# Antibody variants against a DUF3240 domain-containing protein

The target, a DUF3240 domain-containing protein: MPEQVIFTLNVPTDLKDDVVDKLITFSSITGFNLKTISGYSKEHSQFDIAEQVEGYRAFYQIEVLIPLTDIKQLKASLNPICQPAKLKYWLTPVIESAHF

The starting antibody Fv, with its heavy and light variable domains: VH: QVQLVQSGAEVKKPGASVKVSCKAFGYTFTDYFIHWVRQAPGQGLEWVGWIHINIPYQRYAQKFQGRVTMTRDTSISTAYMELSRLRSDDTAVYYCARREGSLHDALASWGQGTMVTVSS VL: DIQMTQSPSSVSASVGDRVTIACQASQYIDGELNWYQQRPGKAPQLLIYKGSDLHSGVPSRFSGSGSGTDFTLTINSLQPEDFATYYCQQNDVLRLTFGGGTKLEIK

This is the structural model for those sequences.
Amino acid sequence: MPEQVIFTLNVPTDLKDDVVDKLITFSSITGFNLKTISGYSKEHSQFDIAEQVEGYRAFYQIEVLIPLTDIKQLKASLNPICQPAKLKYWLTPVIESAHF
Amino acid sequence: QVQLVQSGAEVKKPGASVKVSCKAFGYTFTDYFIHWVRQAPGQGLEWVGWIHINIPYQRYAQKFQGRVTMTRDTSISTAYMELSRLRSDDTAVYYCARREGSLHDALASWGQGTMVTVSS
Amino acid sequence: DIQMTQSPSSVSASVGDRVTIACQASQYIDGELNWYQQRPGKAPQLLIYKGSDLHSGVPSRFSGSGSGTDFTLTINSLQPEDFATYYCQQNDVLRLTFGGGTKLEIK
């Protein structure tokens, strides 16, 4: 099992600030990356409930380098925001992470 | 034992600013962020915002955006809340509070409160 | 913002009574619901966190229950020191919100 993973989460714009608040206050990470993306899904029903006439959703993709042992706690911290919105995440194993 | 000690009561005129302090004792100040909560006379509790102590990050309630500034001085373990362009409905007791932090995130420690009165 | 609605706004009761206070969130919250007691002229004091867990030193006559949008604080066998105002509060997100409060008065 890897010692560290990258936790990746796609977050709609209206939830981004709440997720960032949780990450900023989570003690076992030193930072995270935020990217803007355009979200497309073959299963559009996930977004139809809150969707207006606009036709697409803007998202932020967040990447967090974190010890694997802390993933359960990170997920619990994010669950209040992410579970109701059914947000998708995945873990990527990290072979090595260090500073030059 | 965690203790939060706030500055004394303030009387201000409309249009002025007030800066309330909250000095922390009994814990490592940089390990916990500070919430500010106010209560107008006879009214309920209203969240104003919070400040992260170790990094320059804060979140304010929308109602106060543009009028409130939260800062801190880690050398004296003190957090501050400044509210500008005061009006009579800003009259309230202002509390600082800290989450428990190890078992849960509820606000387990509160300052004694600072009465701010805004009158002409 | 998550709106927190408390009911009733006030209640009159006698020492020894059982009192139930309700709190409703405007959207689902994942158990991050807290209860505070505030005596006149004093800062709020934490009673219950995470819906049902008693804060250290809180008497066992206080209990919390509920999930999702509907939460309840119950005080069994009221004591004279329990006449105060009670607030629910969510920290499901860090933009905190409080209920409007319930004033518990002696009958």

The site lies mainly on two helical stretches of the target. One offers acidic D17, D18 and D21 alongside V20, K22, I24 and T25, and the other includes N79, P80 and I81. At the start, heavy CDR-H1 and CDR-H2 and light CDR-L3 meet the first stretch, while light CDR-L1 reaches the second.

Antibody residues are marked heavy or light and numbered sequentially along each chain. All structures and binding changes here are computed predictions, not experimental observations.

## 1. What comes of F to I at heavy position 33, with E to F at light position 32?

Heavy F33 rests against target T25, and light E32 only grazes target P80. The design scores below the start.

It has no reliable pose, so its contacts are unknown. Losing the flat ring beside target T25 may be costly, but either substitution could be responsible.

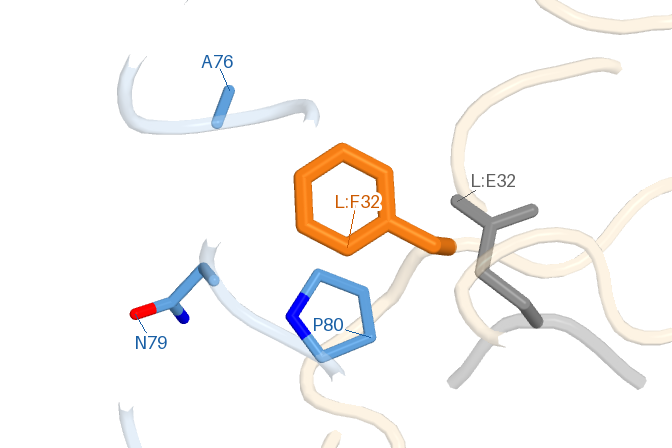
E to F at light position 32 near target A76, N79 and P80, with the old side chain gray, the new one orange and target residues blue. These views use one predicted model apiece and draw its polar contacts as dashes; only those that persist from model to model count as bonds in the text.

## 2. How does R to K at heavy position 59 fare?

Heavy R59, in CDR-H2, lies against target D17 and forms salt bridges with target D17 and D21. The substitution is predicted to diminish binding relative to the start.

The new contacts are uncertain. Lysine keeps the positive charge, but in this setting its compact amino group may span the acids less well than arginine's broad tip.

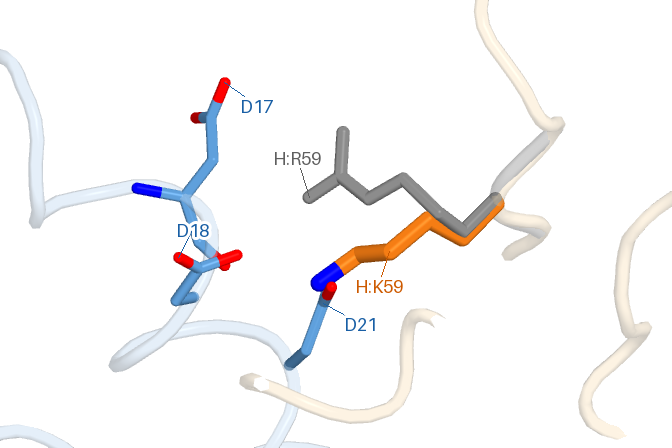
R to K at heavy position 59, laid onto the earlier design's pose, with target D17, D18 and D21.

## 3. What about F to P at heavy position 33, with D to S at light position 53?

Heavy F33 touches target T25, whereas light D53, in CDR-L2, has no lasting target contact. By the score, this design is inferior to the start.

No dependable pose emerges. Proline removes the aromatic ring and constrains the backbone, which could disturb CDR-H1, though its effect is not isolated.

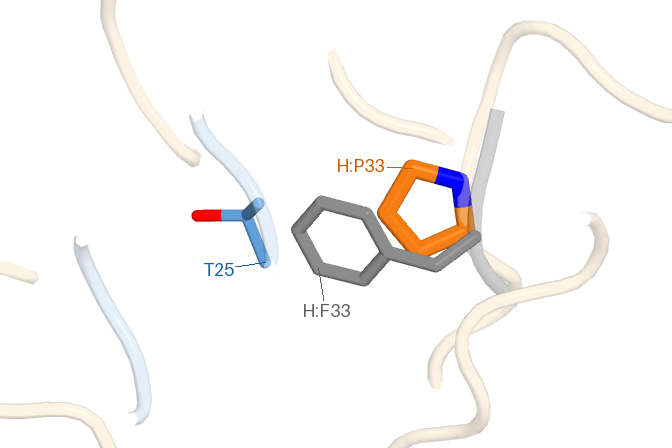
F to P at heavy position 33, overlaid on the earlier design's pose, with target T25.

## 4. What follows from D to Y at heavy position 105, with D to I at light position 92?

Heavy D105, in CDR-H3, makes no steady contact, and light D92, in CDR-L3, just brushes target K22, P80 and I81. The pair is predicted to boost binding over the start, and both substitutions are carried forward.

Heavy Y105 leans on target T25 and hydrogen bonds to it. Light I92 meets target P80 while its backbone hydrogen bonds to target K22, and heavy F33 gains contact with target I24. Replacing poorly engaged acids with side chains that are easier to bury probably helps, but the credit cannot be divided.

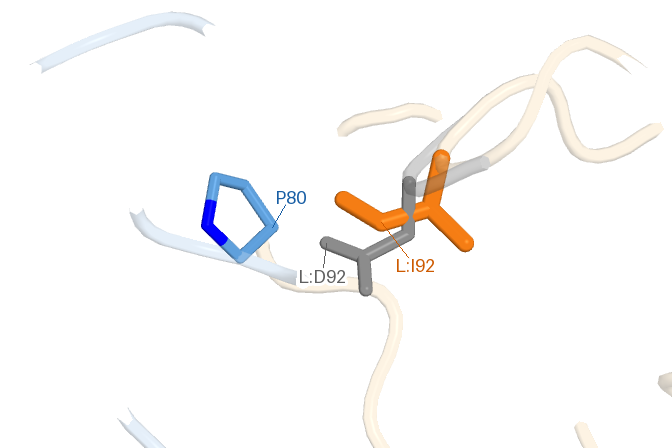
D to I at light position 92, with target P80.

## 5. What does R to M at heavy position 99 do?

Heavy R99, in CDR-H3, has no consistent contact with the target. The design scores far above the best design so far, and heavy M99 is kept.

The methionine itself only skims target T25. Elsewhere, heavy W50 gains contact with target I24 and T25, and heavy H52 recovers a hydrogen bond to the backbone of target I24. Packing is lost between heavy F33 and target I24, and between heavy Y105 and target T25. The benefit seems indirect: removing a charge with no target partner may let neighboring side chains settle.

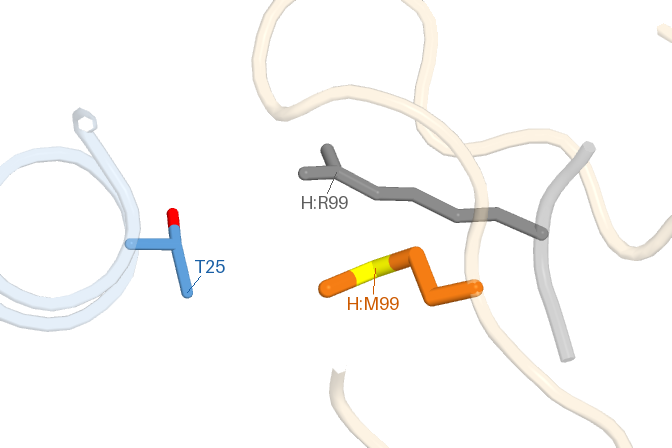
R to M at heavy position 99, with target T25.

## 6. How do F to I at heavy position 33 and S to D at heavy position 102 fare?

Heavy F33 sits against target T25, and heavy S102, in CDR-H3, has no regular partner. The result is inferior by the score to the best design so far.

Heavy I33 still reaches target T25, and heavy D102 remains unengaged. However, heavy Y105 loses its hydrogen bond to target T25, and heavy R59 its packing against target D21. Either the branched side chain or the added charge may shift these neighbors.

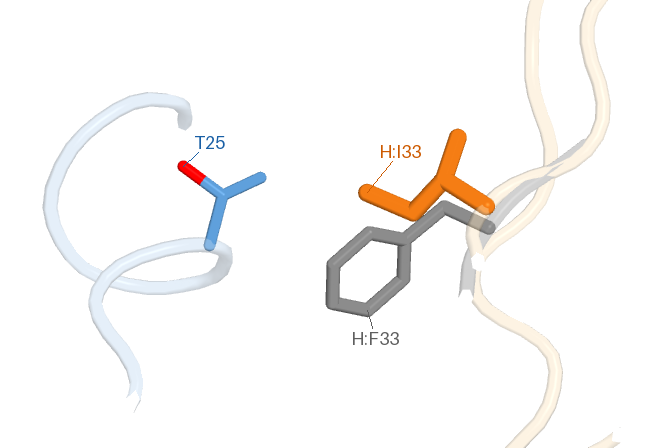
F to I at heavy position 33, with target T25.

## 7. What if F to I at heavy position 33 comes with R to P at light position 95?

Heavy F33 contacts target T25, and light R95 forms a salt bridge with target D18. Against the best design so far, this pair is predicted to diminish binding greatly.

The antibody cannot be placed reliably. Proline cannot make that salt bridge and may reshape CDR-L3, which could explain a steeper fall than in design 6, which also carries heavy I33.

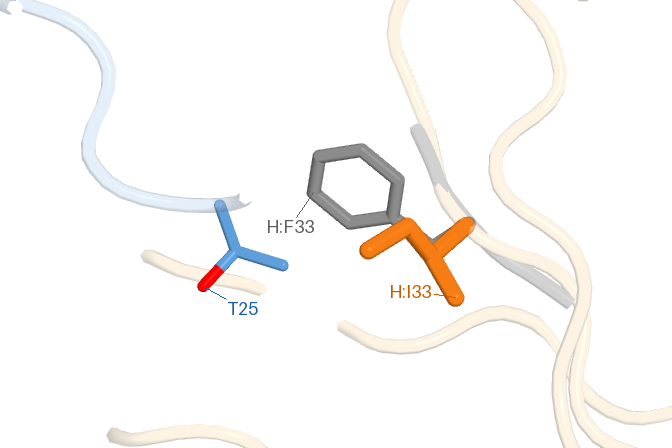
F to I at heavy position 33, laid onto the earlier design's pose, with target T25.

## 8. What does S to Y at heavy position 102 do?

Heavy S102 has no steady hold on the target. The design scores about level with the best design so far and is not adopted.

Heavy Y102 grazes target Q73, while light L94 loses contact with target T25. The position appears to have room for a ring but little for it to grip.

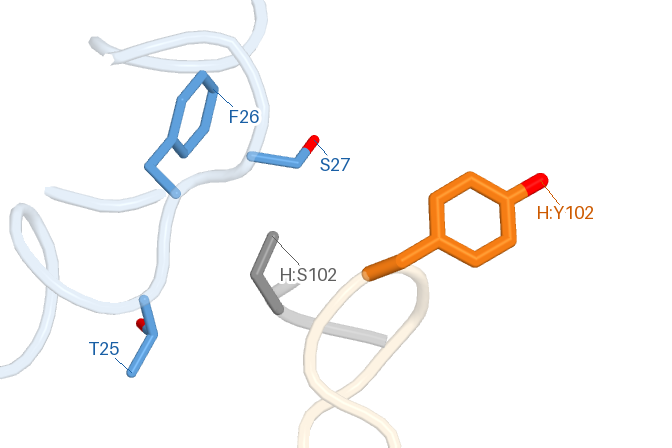
S to Y at heavy position 102, with target T25, F26 and S27.

## 9. What comes of Y to W at heavy position 57, with L to H at light position 94?

Heavy Y57, in CDR-H2, covers target V20 and I24 and hydrogen bonds to target D21. Light L94 lies against target D21 and T25. The design scores far below the best design so far.

Without a trustworthy pose, the cause is conjecture. Tryptophan is bulkier and lacks tyrosine's hydroxyl, while histidine puts a polar ring where leucine fitted.

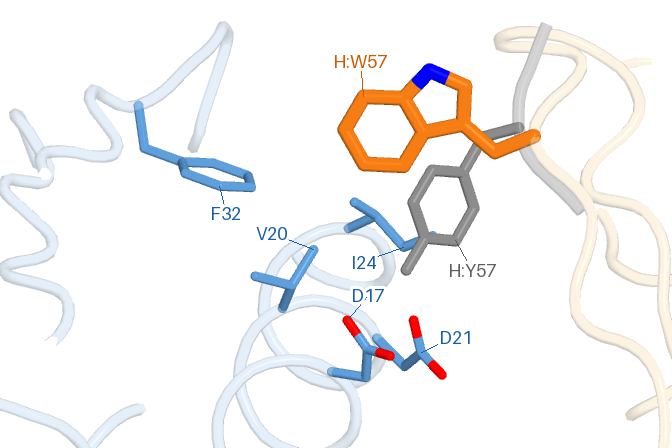
Y to W at heavy position 57, with target D17, V20, D21, I24 and F32.

## 10. How does Y to K at heavy position 57 fare?

Heavy Y57 combines packing against target V20 and I24 with a hydrogen bond to target D21. Lysine is predicted to diminish binding compared with the best design so far.

Heavy K57 only brushes target D21 and I24. Heavy W50 and light L94 lose packing against target T25, as does heavy R59 against target D21. New contacts, from heavy F33 to target I24 and from heavy Y105 to target T25 and S77, do not compensate. A positive charge near the acids seems a poor replacement for the ring and hydroxyl.

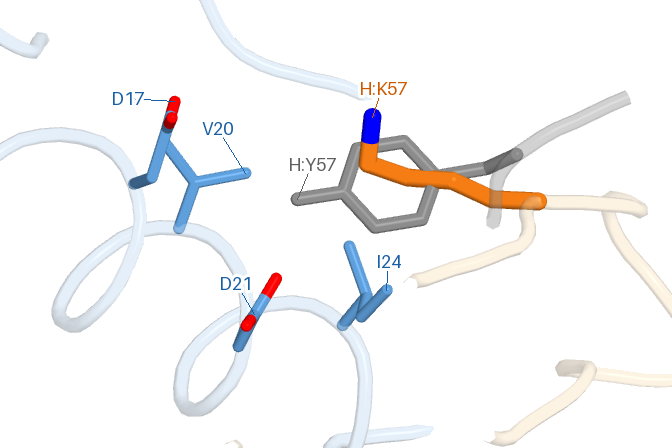
Y to K at heavy position 57, with target D17, V20, D21 and I24.

## 11. What about H to Y at heavy position 52, with R to H at heavy position 59?

Heavy H52 touches target I24 and hydrogen bonds to its backbone, while heavy R59 forms salt bridges with target D17 and D21. This design scores below the best design so far.

Heavy Y52 keeps the packing without the hydrogen bond. Heavy H59 touches and hydrogen bonds to target D21 but makes no salt bridge. Heavy W50 and I55 lose packing around target I24 and T25, though heavy F33 and Y105 gain some. The lost polar interactions plausibly contribute.

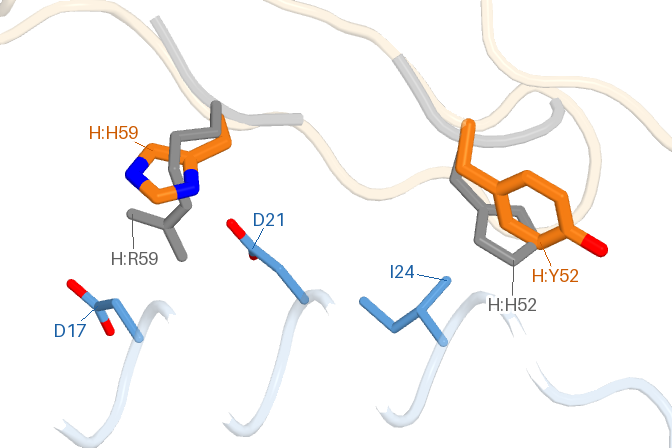
R to H at heavy position 59 and H to Y at heavy position 52, with target D17, D21 and I24.

## 12. What follows from W to N at heavy position 50, with S to L at heavy position 102?

Heavy W50 spreads across target D21, I24 and T25, while heavy S102 has no stable contact. By the score, the design is far inferior to the best design so far.

Its pose is unresolved. Small, polar asparagine is the likelier cause, since it cannot cover the same surface and heavy position 102 tolerates tyrosine, but neither substitution is tested alone.

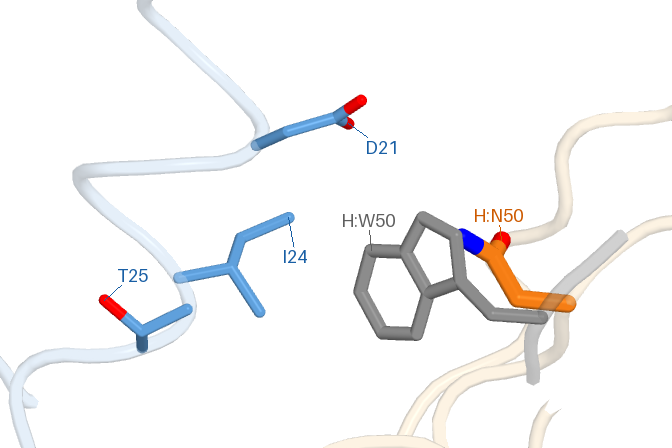
W to N at heavy position 50, with target D21, I24 and T25.

## 13. What if Y to V at heavy position 57 comes with L to H at light position 94?

Heavy Y57 engages target V20, D21 and I24, and light L94 meets target D21 and T25. The pair is predicted to diminish binding sharply from the best design so far.

No convincing pose is found. Valine is hydrophobic but lacks tyrosine's reach and hydroxyl. Light H94 also appears in design 9, so it may contribute to both large losses.

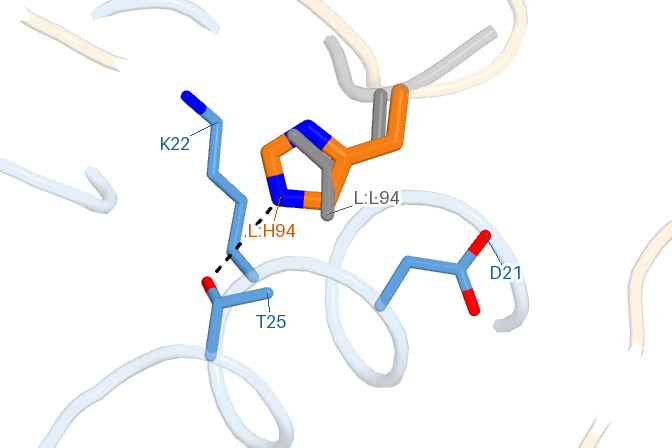
L to H at light position 94, with target D21, K22 and T25.

## 14. How do Y to E at heavy position 57 and I to W at light position 92 fare?

Heavy Y57 contacts target V20, D21 and I24. Light I92 touches target P80, and its backbone hydrogen bonds to target K22. This combination scores far below the best design so far.

Its contacts cannot be assigned with confidence. Glutamate may be repelled by target D17 and D21, and tryptophan may crowd target P80.

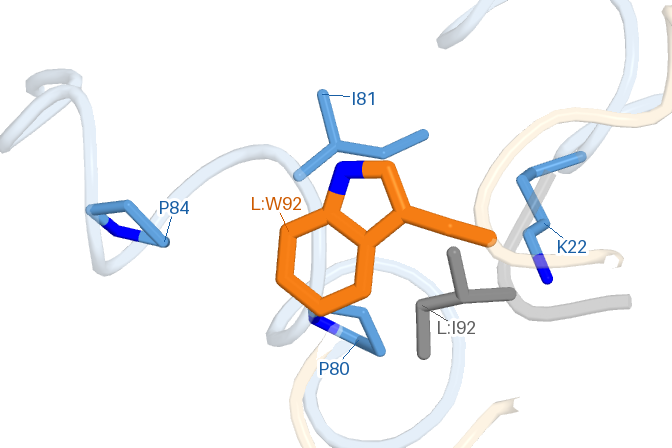
I to W at light position 92, with target K22, P80, I81 and P84.

## 15. What comes of R to K at heavy position 59, with I to A at light position 92?

Heavy R59 lies against target D17 and D21 and forms salt bridges with both, while light I92 engages target K22 and P80. The design is superior by the score to the best design so far, and both substitutions are kept.

Heavy K59 retains only the salt bridge to target D21. Light A92 preserves both the backbone hydrogen bond and the packing. The backbone of heavy S102 now hydrogen bonds to target Q73, and heavy Y105 touches and hydrogen bonds to target S77, although light L94 leaves target T25. Because heavy K59 alone scores below the start in design 2, alanine or the changed background may make the difference, perhaps by letting CDR-H3 approach the second helical stretch.

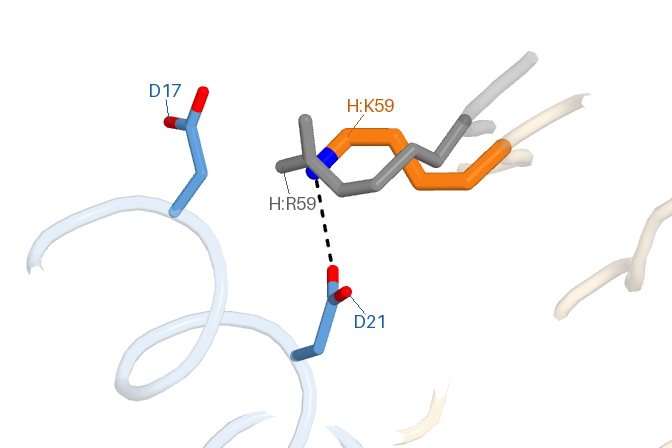
R to K at heavy position 59, with target D17 and D21.

## Which design ranks highest?

Design 15 is the overall best, scoring far above the start with a confidently predicted interface. It carries R to K at heavy position 59, R to M at heavy position 99, D to Y at heavy position 105 and D to A at light position 92.

Its sequence: VH: QVQLVQSGAEVKKPGASVKVSCKAFGYTFTDYFIHWVRQAPGQGLEWVGWIHINIPYQKYAQKFQGRVTMTRDTSISTAYMELSRLRSDDTAVYYCARMEGSLHYALASWGQGTMVTVSS VL: DIQMTQSPSSVSASVGDRVTIACQASQYIDGELNWYQQRPGKAPQLLIYKGSDLHSGVPSRFSGSGSGTDFTLTINSLQPEDFATYYCQQNAVLRLTFGGGTKLEIK

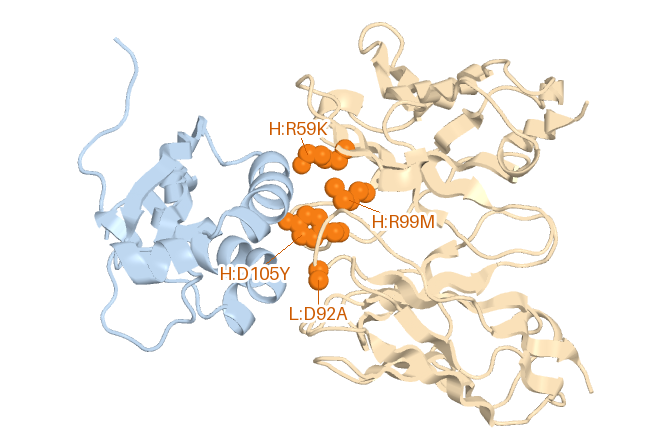
The whole final complex, with the target pale blue, the antibody pale orange and side chains that differ from the start as orange spheres.

## What does this target want from a binder?

The predictions favor aromatic and hydrophobic cover over target V20 through T25, supplied by heavy F33, W50, I55 and Y57 and light L94. Polar contacts complete that patch: heavy H52 bonds to the backbone of target I24, heavy Y57 and a basic residue at heavy position 59 meet target D21, and light R95 pairs with target D18. Whether lysine or arginine suits heavy position 59 appears to depend on context.

On the second stretch, the favored design sets heavy Y105 against target S77, and light Y28, D30 and a small, nonpolar A92 around target P80. The clearest single predicted gain comes from methionine in place of arginine at heavy position 99, despite little direct contact.

The predictions disfavor lysine at heavy position 57. With less certainty, because the substitutions come in pairs, they also argue against other replacements there, losing the rings at heavy positions 33 and 50, tyrosine at heavy position 52 with histidine at 59, and light W92, H94 or P95.